Q: What surface of the target does this binder cover?

A: The target is a RAMA domain-containing protein from Streptomyces. The 90-residue minibinder lays its β-sheet across a largely polar patch of helices and loops. All structures here are predicted, and every statement about binding is computed from them, not measured.

Q: The target sequence is: MNAIDVDDDTYRKLVFAARMMGCTPSEVVRRLVDASSTEIGTAAAKSSEDPHSVPVHALYRGRRVEATFDRNTRAVTIKDGPHAGTTYPTPSAAASAVVQVLNPDRNPNTNGWNFWRLNSSGDELKALRRSV

The starting binder is: GEYRYRASENGATFFFEIDDDYANGVILFNGRSYYFEADFDEETGRWVIVAIWFYDDDGNFLLLSLPSDEYAEDAEEISRLALDFIRRNQ

Predicted structure:
Amino acid sequence: MNAIDVDDDTYRKLVFAARMMGCTPSEVVRRLVDASSTEIGTAAAKSSEDPHSVPVHALYRGRRVEATFDRNTRAVTIKDGPHAGTTYPTPSAAASAVVQVLNPDRNPNTNGWNFWRLNSSGDELKALRRSV
Amino acid sequence: GEYRYRASENGATFFFEIDDDYANGVILFNGRSYYFEADFDEETGRWVIVAIWFYDDDGNFLLLSLPSDEYAEDAEEISRLALDFIRRNQ
Repeated sequence: MNAIDVDDDTYRKLVFAARMMGCTPSEVVRRLVDASSTEIGTAAAKSSEDPHSVPVHALYRGRRVEATFDRNTRAVTIKDGPHAGTTYPTPSAAASAVVQVLNPDRNPNTNGWNFWRLNSSGDELKALRRSV
Repeated sequence: GEYRYRASENGATFFFEIDDDYANGVILFNGRSYYFEADFDEETGRWVIVAIWFYDDDGNFLLLSLPSDEYAEDAEEISRLALDFIRRNQ
């Protein structure tokens, strides 16, 4: 086993992701490295989105909410709609936060893996839940 | 499939769903709505809690990390209650 130095913020993100994925921080690092190894040659500077960032949306009560899902951490960042700009640690945390605003009269507990849809295909986000 | 359950036990009120290998829910406990989610680990045959949180008045989440935050005792009890209810309703 080898060790590497990381700053405190990176360490906290790794530990958080490991807890959310039910695995070790070492496994999180392995998955991130595997996911980015084909992208290293294209990570030229600019920006567009981070290669782990997947556009998703939800349609709820006649409203469209845009977000991005991070394949490595499973976090969801709302881009347009209730709580725009906020990053939630899981799809369900993001979904429940949106439902609390758009339908305050219901229990907001919401399965985010079927609430969010991939912009690319329209499939439920659960399609990515078990992939690498 | 997807299942939805409501339970009340030991002063806690419970809503949760199980969707194959994923469960999530909310527990009303000590006057607060705690949200949780769990995965079923196929290698061990056990459910594992992967997150517990609640929302503040502005809708921001407060993630409960064991053992170092002021909600650690609540997170431990919520984890125990959630796993027990999931197992009993499998």

Call that the working design until a mutant improves on it. What does N24L/E37F/D58Y do?

A: It is predicted to bind far more weakly. Binder Asn24 hydrogen-bonds to target Asn109 and the Thr110 backbone, and binder Glu37 to target Thr90, bonds that leucine and phenylalanine side chains cannot make. Binder Asp58 has no lasting contact. The mutant cannot be placed reliably, and no single replacement can be blamed.

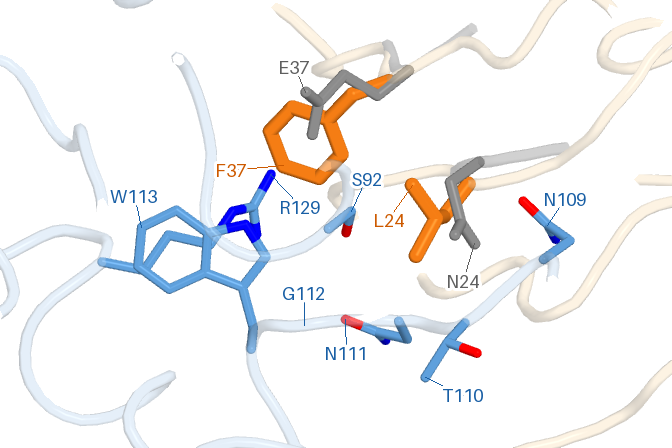
N24L/E37F on the earlier pose near target Asn109, Thr110 and Trp113, with old side chains gray, new ones orange and target residues blue. These views use one predicted model apiece and draw its polar contacts as dashes; only those that persist from model to model count as bonds in the text.

Q: What about E2K/D21H/Y22N?

A: Expect a weaker binder. In the working design, loop residue Asp21 pairs with target Arg129 and Arg130, while binder Tyr22 hydrogen-bonds to target Ser92 and rests against Asn111, Trp113 and Arg129. Binder Glu2 has no regular partner. Losing the charge and the ring may both matter, but the mutant's position is uncertain.

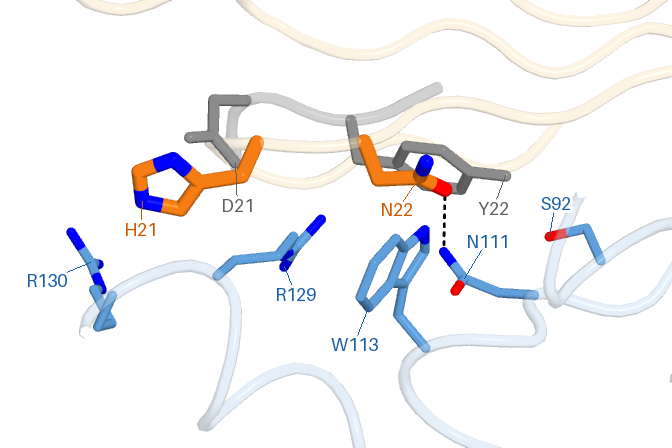
Y22N/D21H beside target Trp113, Arg129 and Arg130.

Q: And L63K?

A: Predicted binding is about the same. Binder Leu63, on strand 6, only grazes target Phe16 and Pro89, so little seems lost when lysine lets go of them. Leucine stays.

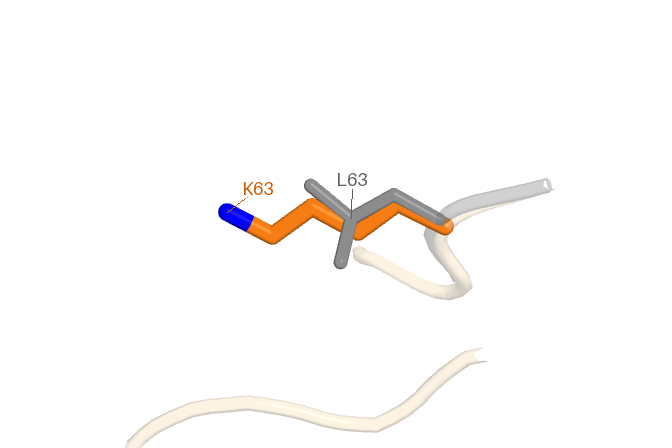
L63K, with the old binder laid onto the new pose.

Q: How does D19E fare?

A: It is predicted to bind more weakly. On strand 2, binder Asp19 hydrogen-bonds to target Asn111 and forms a salt bridge with Lys126. Glutamate keeps that bridge and adds target Arg129, but loses the Asn111 bond as the binder shifts. Reach apparently matters as well as charge.

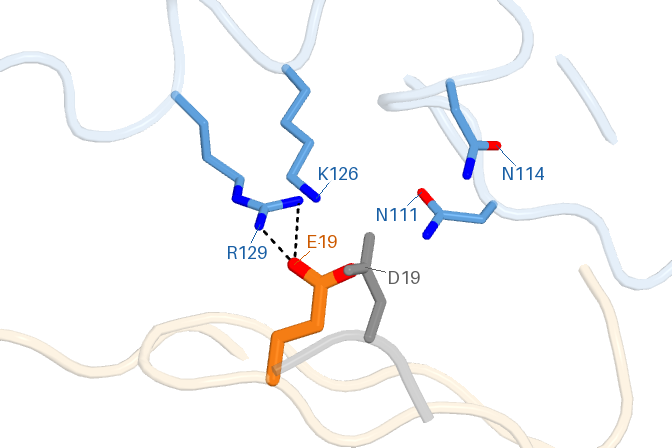
D19E with target Asn111, Lys126 and Arg129.

Q: What happens with E37K?

A: This mutant is expected to be a much weaker binder. Glu37, on binder strand 4, can accept a hydrogen bond from target Thr90, and a lysine side chain cannot. That is a plausible cause, though no dependable arrangement emerges to check it against.

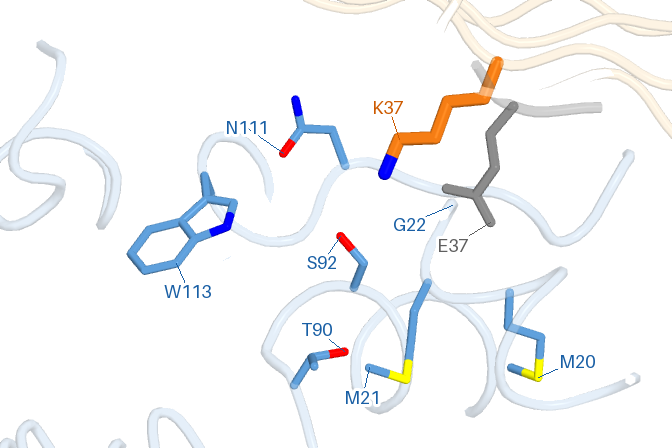
E37K with target Thr90, Ser92 and Trp113.

Q: And Y22N alone?

A: Weaker binding is predicted. Of the tyrosine's partners, asparagine retains only target Arg129. The binder shifts, gaining some hydrogen bonds but losing those to the target backbone at Thr110 and Ala93. The large ring on strand 3 probably helps seat the sheet.

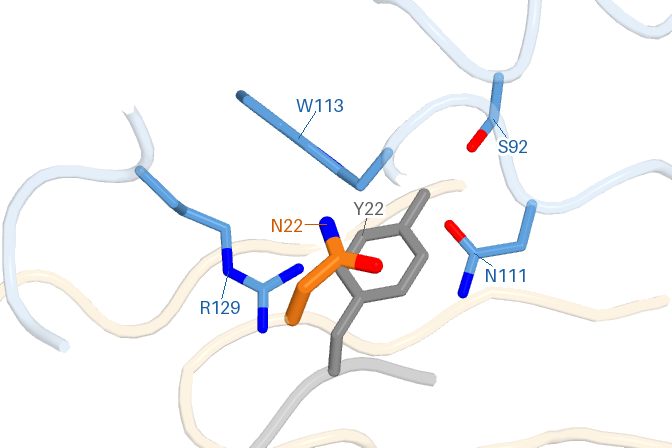
Y22N among target Ser92, Asn111, Trp113 and Arg129.

Q: What does N24Q do?

A: It is expected to be a weaker binder, with no trustworthy placement. Glutamine keeps the amide but extends it by a carbon, which may spoil the bonds from strand 3 to target Asn109 and Thr110.

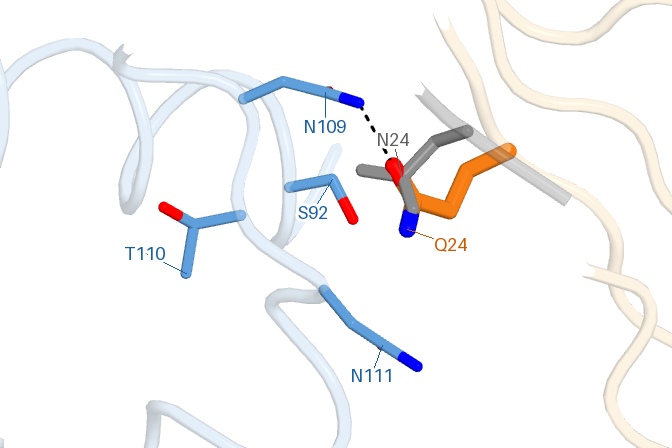
N24Q beside target Asn109, Thr110 and Asn111.

Q: How about V26S/D84E/N89I?

A: It is predicted to bind more tightly and becomes the working design. On strand 3, serine keeps valine's contact with target Asn109 and adds a hydrogen bond to Asn107, although binder Asn24 releases target Thr110 and binder Tyr55 leaves target Gln100. The helix replacements make no persistent contact. Serine's hydroxyl suits this polar loop, but its contribution is not isolated.

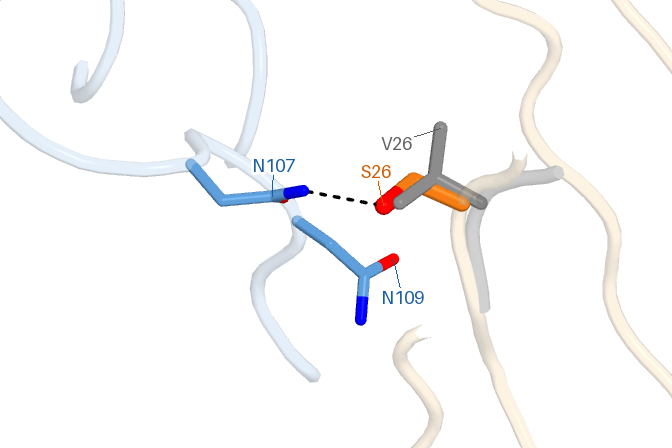
V26S with target Asn107 and Asn109.

Q: And Y35L?

A: This is expected to be a stronger binder, so it is carried forward. Tyr35, on binder strand 4, lies against target Pro108 and Asn109; leucine touches only Asn109. The binder resettles, and its Tyr55 regains target Gln100 and bonds to the Ala97 backbone. The smaller side chain may allow a better fit nearby.

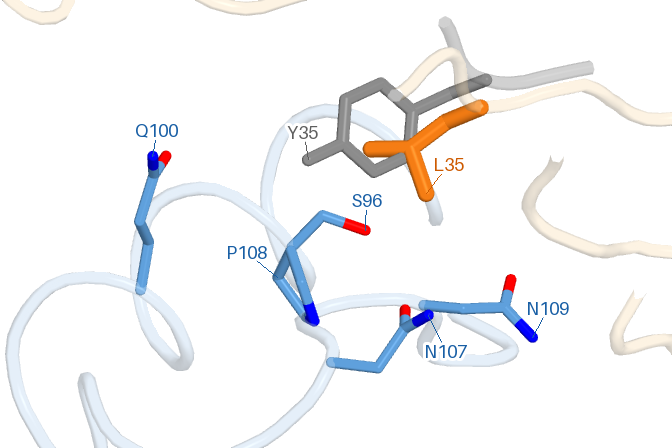
Y35L near target Gln100, Pro108 and Asn109.

Q: What comes of E2M/E42Q/F61L?

A: The mutant is predicted to bind more weakly. Binder Phe61, on strand 6, covers target Tyr88, Pro89 and Ala93, whereas leucine misses Ala93. Binder residue 42 loses a faint contact with target Arg130, residue 2 remains unengaged, and the binder moves. Reduced nonpolar packing is one possible cause.

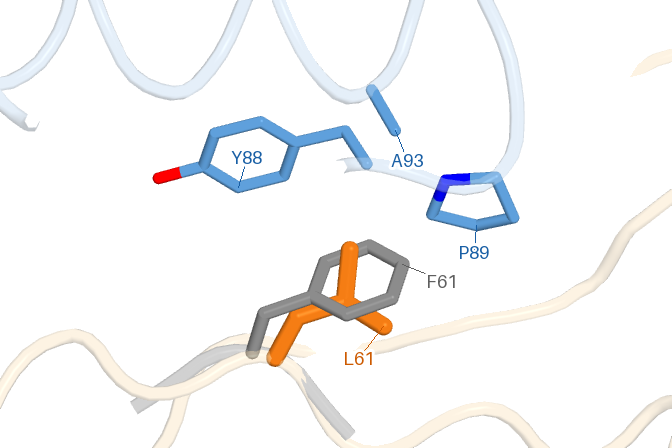
F61L by target Tyr88, Pro89 and Ala93, overlaid on the new pose.

Q: What about N24D?

A: A weaker binder is expected. Aspartate preserves the contacts with target Asn109 and Asn111, so those don't explain it. The binder does shift, and target Arg129 loses its backbone bond with binder Asp21 and its salt bridge with binder Asp39.

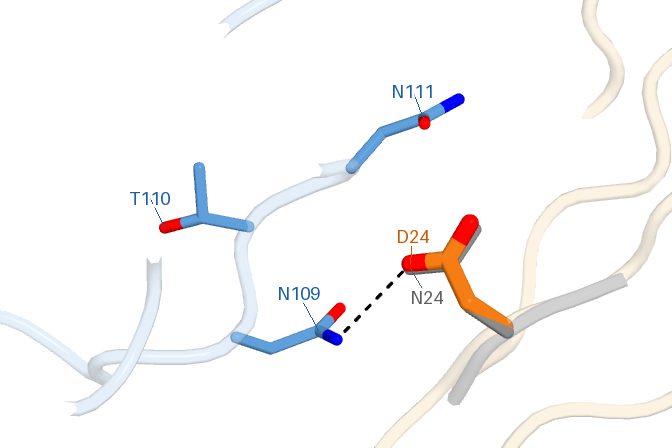
N24D by target Asn109, Thr110 and Asn111, overlaid on the new pose.

Q: And Y22A?

A: It is predicted to bind more weakly. Alanine still touches target Arg129 but gives up Ser92, Asn111 and Trp113. As the binder moves, its Tyr55 also loses contacts with target Ala93, Ser96 and Ala97. Gains elsewhere apparently cannot replace the ring.

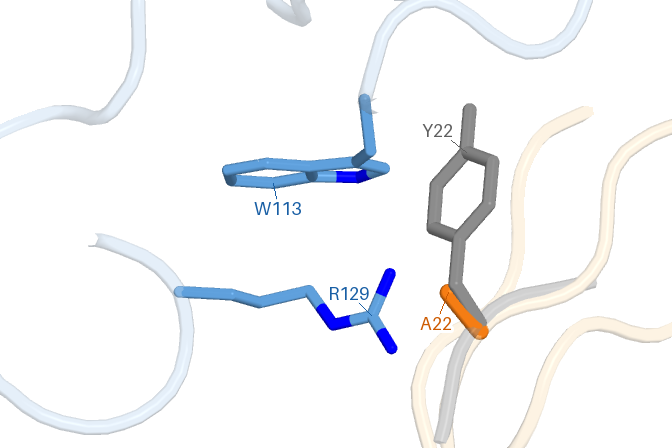
Y22A by target Trp113 and Arg129, overlaid on the new pose.

Q: How does E37N do?

A: Far weaker binding is predicted. The binder adopts a different orientation, with asparagine bonding to target Ser96 and Asn109 instead of Thr90. Together with E37K, this suggests that glutamate's length, charge or both help position the sheet.

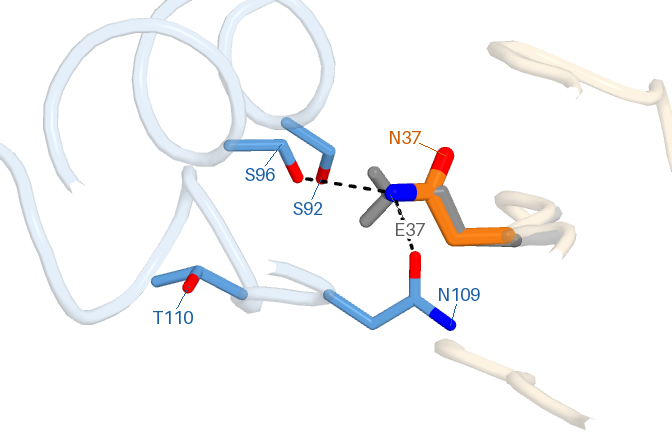
E37N by target Ser96 and Asn109, overlaid on the new pose.

Q: What about N24L/L35K/L63I?

A: It is expected to be a much weaker binder. Binder Leu24 contacts target Ser92 and Asn109 through Asn111 without hydrogen bonding, Lys35 only skims that loop, and Ile63 meets target Met20 and Pro89. The binder shifts, its Ser26 loses target Asn107, and the bonds around target Arg129 rearrange. The replacements' effects cannot be separated.

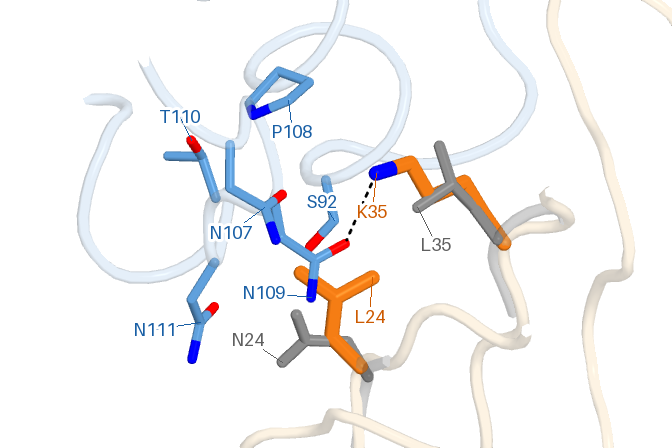
N24L/L35K along target Asn107 through Asn111, overlaid on the new pose.

Q: And Y55F?

A: This mutant is predicted to bind more tightly and takes over as the working design. Removing the hydroxyl on strand 5 sacrifices hydrogen bonds to the target backbone at Ala93 and Ala97. However, the ring stays against target Ser96, Ala97 and Gln100 and adds Pro108, while binder Trp53 gains packing and a hydrogen bond at target Ser96. The fit of these rings seems to outweigh the loss.

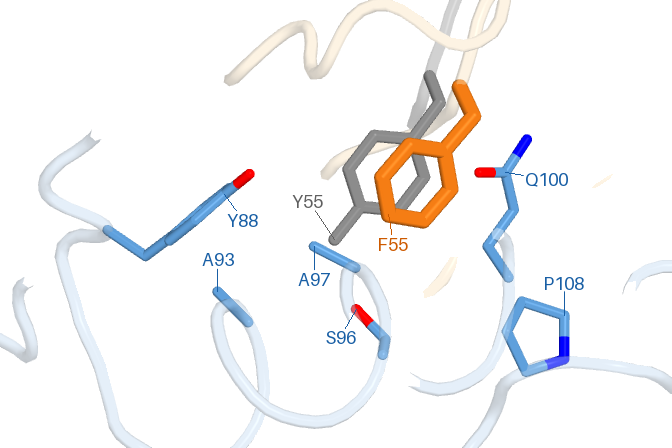
Y55F among target Ser96, Ala97, Gln100 and Pro108.

Q: What does V50I do?

A: Predicted binding is essentially unchanged, so valine remains. Either side chain on strand 5 merely brushes target Thr90, and the extra carbon finds no new partner.

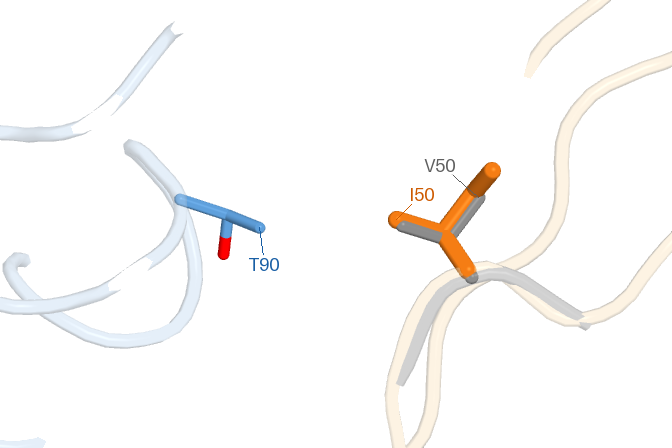
V50I by target Thr90, overlaid on the new pose.

Q: How about D39S?

A: It is expected to bind about as well and is not adopted. Binder Asp39, on strand 4, forms salt bridges with target Arg74 and Arg129, which serine loses. They may contribute little, or a new bridge from binder Glu42 to target Arg130 may compensate.

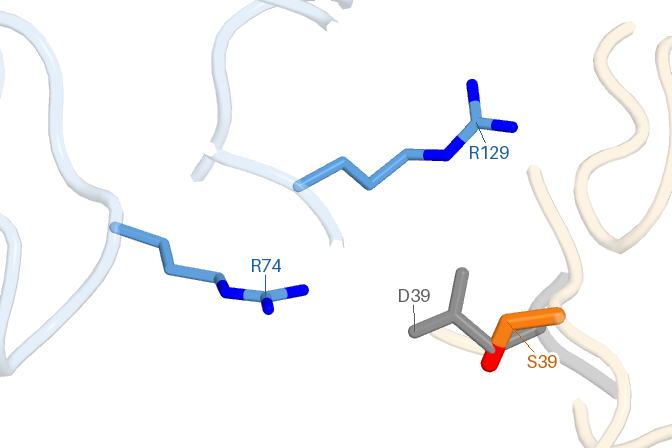
D39S with target Arg74 and Arg129.

Q: And T13E/S26E/V48I?

A: Little change in binding is predicted, and the working design stands. Binder Glu26 keeps serine's hydrogen bond to target Asn107, Ile48 reaches target Met21, and Glu13 stays unengaged. Contacts are gained at target Arg130 and Phe16 and lost at Arg129, perhaps cancelling out.

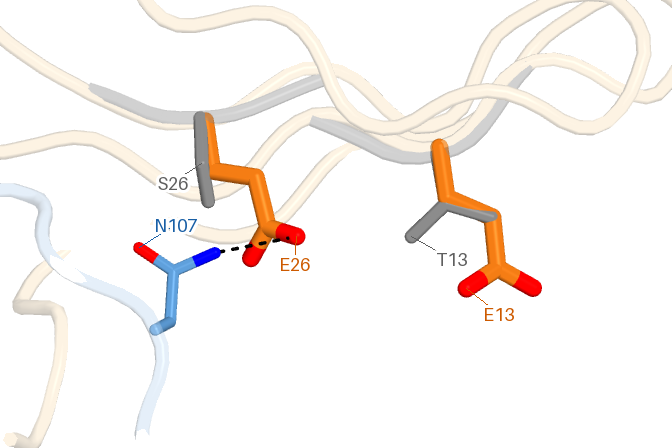
S26E/T13E with target Asn107, overlaid on the new pose.

Q: Which design comes out best overall?

A: The one carrying V26S/Y35L/Y55F/D84E/N89I. It is predicted to bind far more tightly than the start, with a confidently modelled interface.

Its sequence is: GEYRYRASENGATFFFEIDDDYANGSILFNGRSYLFEADFDEETGRWVIVAIWFFDDDGNFLLLSLPSDEYAEDAEEISRLALEFIRRIQ

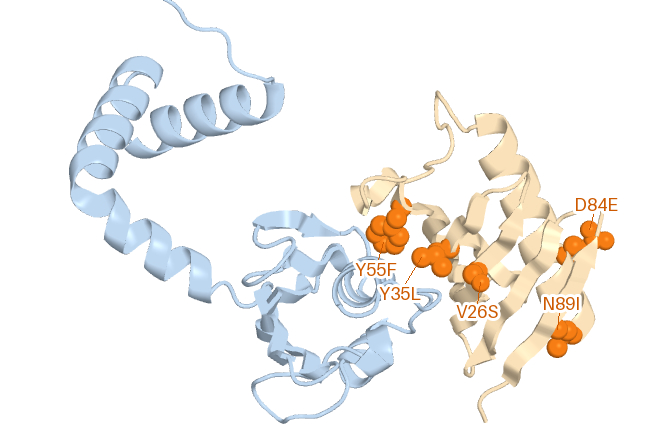
The whole final complex, with the target pale blue, the binder pale orange and side chains that differ from the start as orange spheres.

Q: So what does this target want from a binder?

A: The predictions favor precisely sized polar side chains: binder Glu37 for target Thr90, binder Asn24 for target Asn109, and binder Asp19 for target Lys126. A hydrogen-bonding residue at binder position 26 appears to suit target Asn107, and the binder's acidic loop at Asp20 and Asp21 complements target Arg129 and Arg130.

They also favor well-fitted packing. On the binder, that means tyrosine at 22 against target Trp113 and Arg129, leucine rather than tyrosine at 35, and phenylalanine at 55 on the target helix around Ser96. Binder Trp53 and Phe61 extend that surface, though neither is varied alone, while positions 39, 50 and 63 tolerate the single replacements tried. The predictions argue against replacing binder Glu37, shrinking Tyr22, lengthening Asp19, or altering the length or charge of Asn24.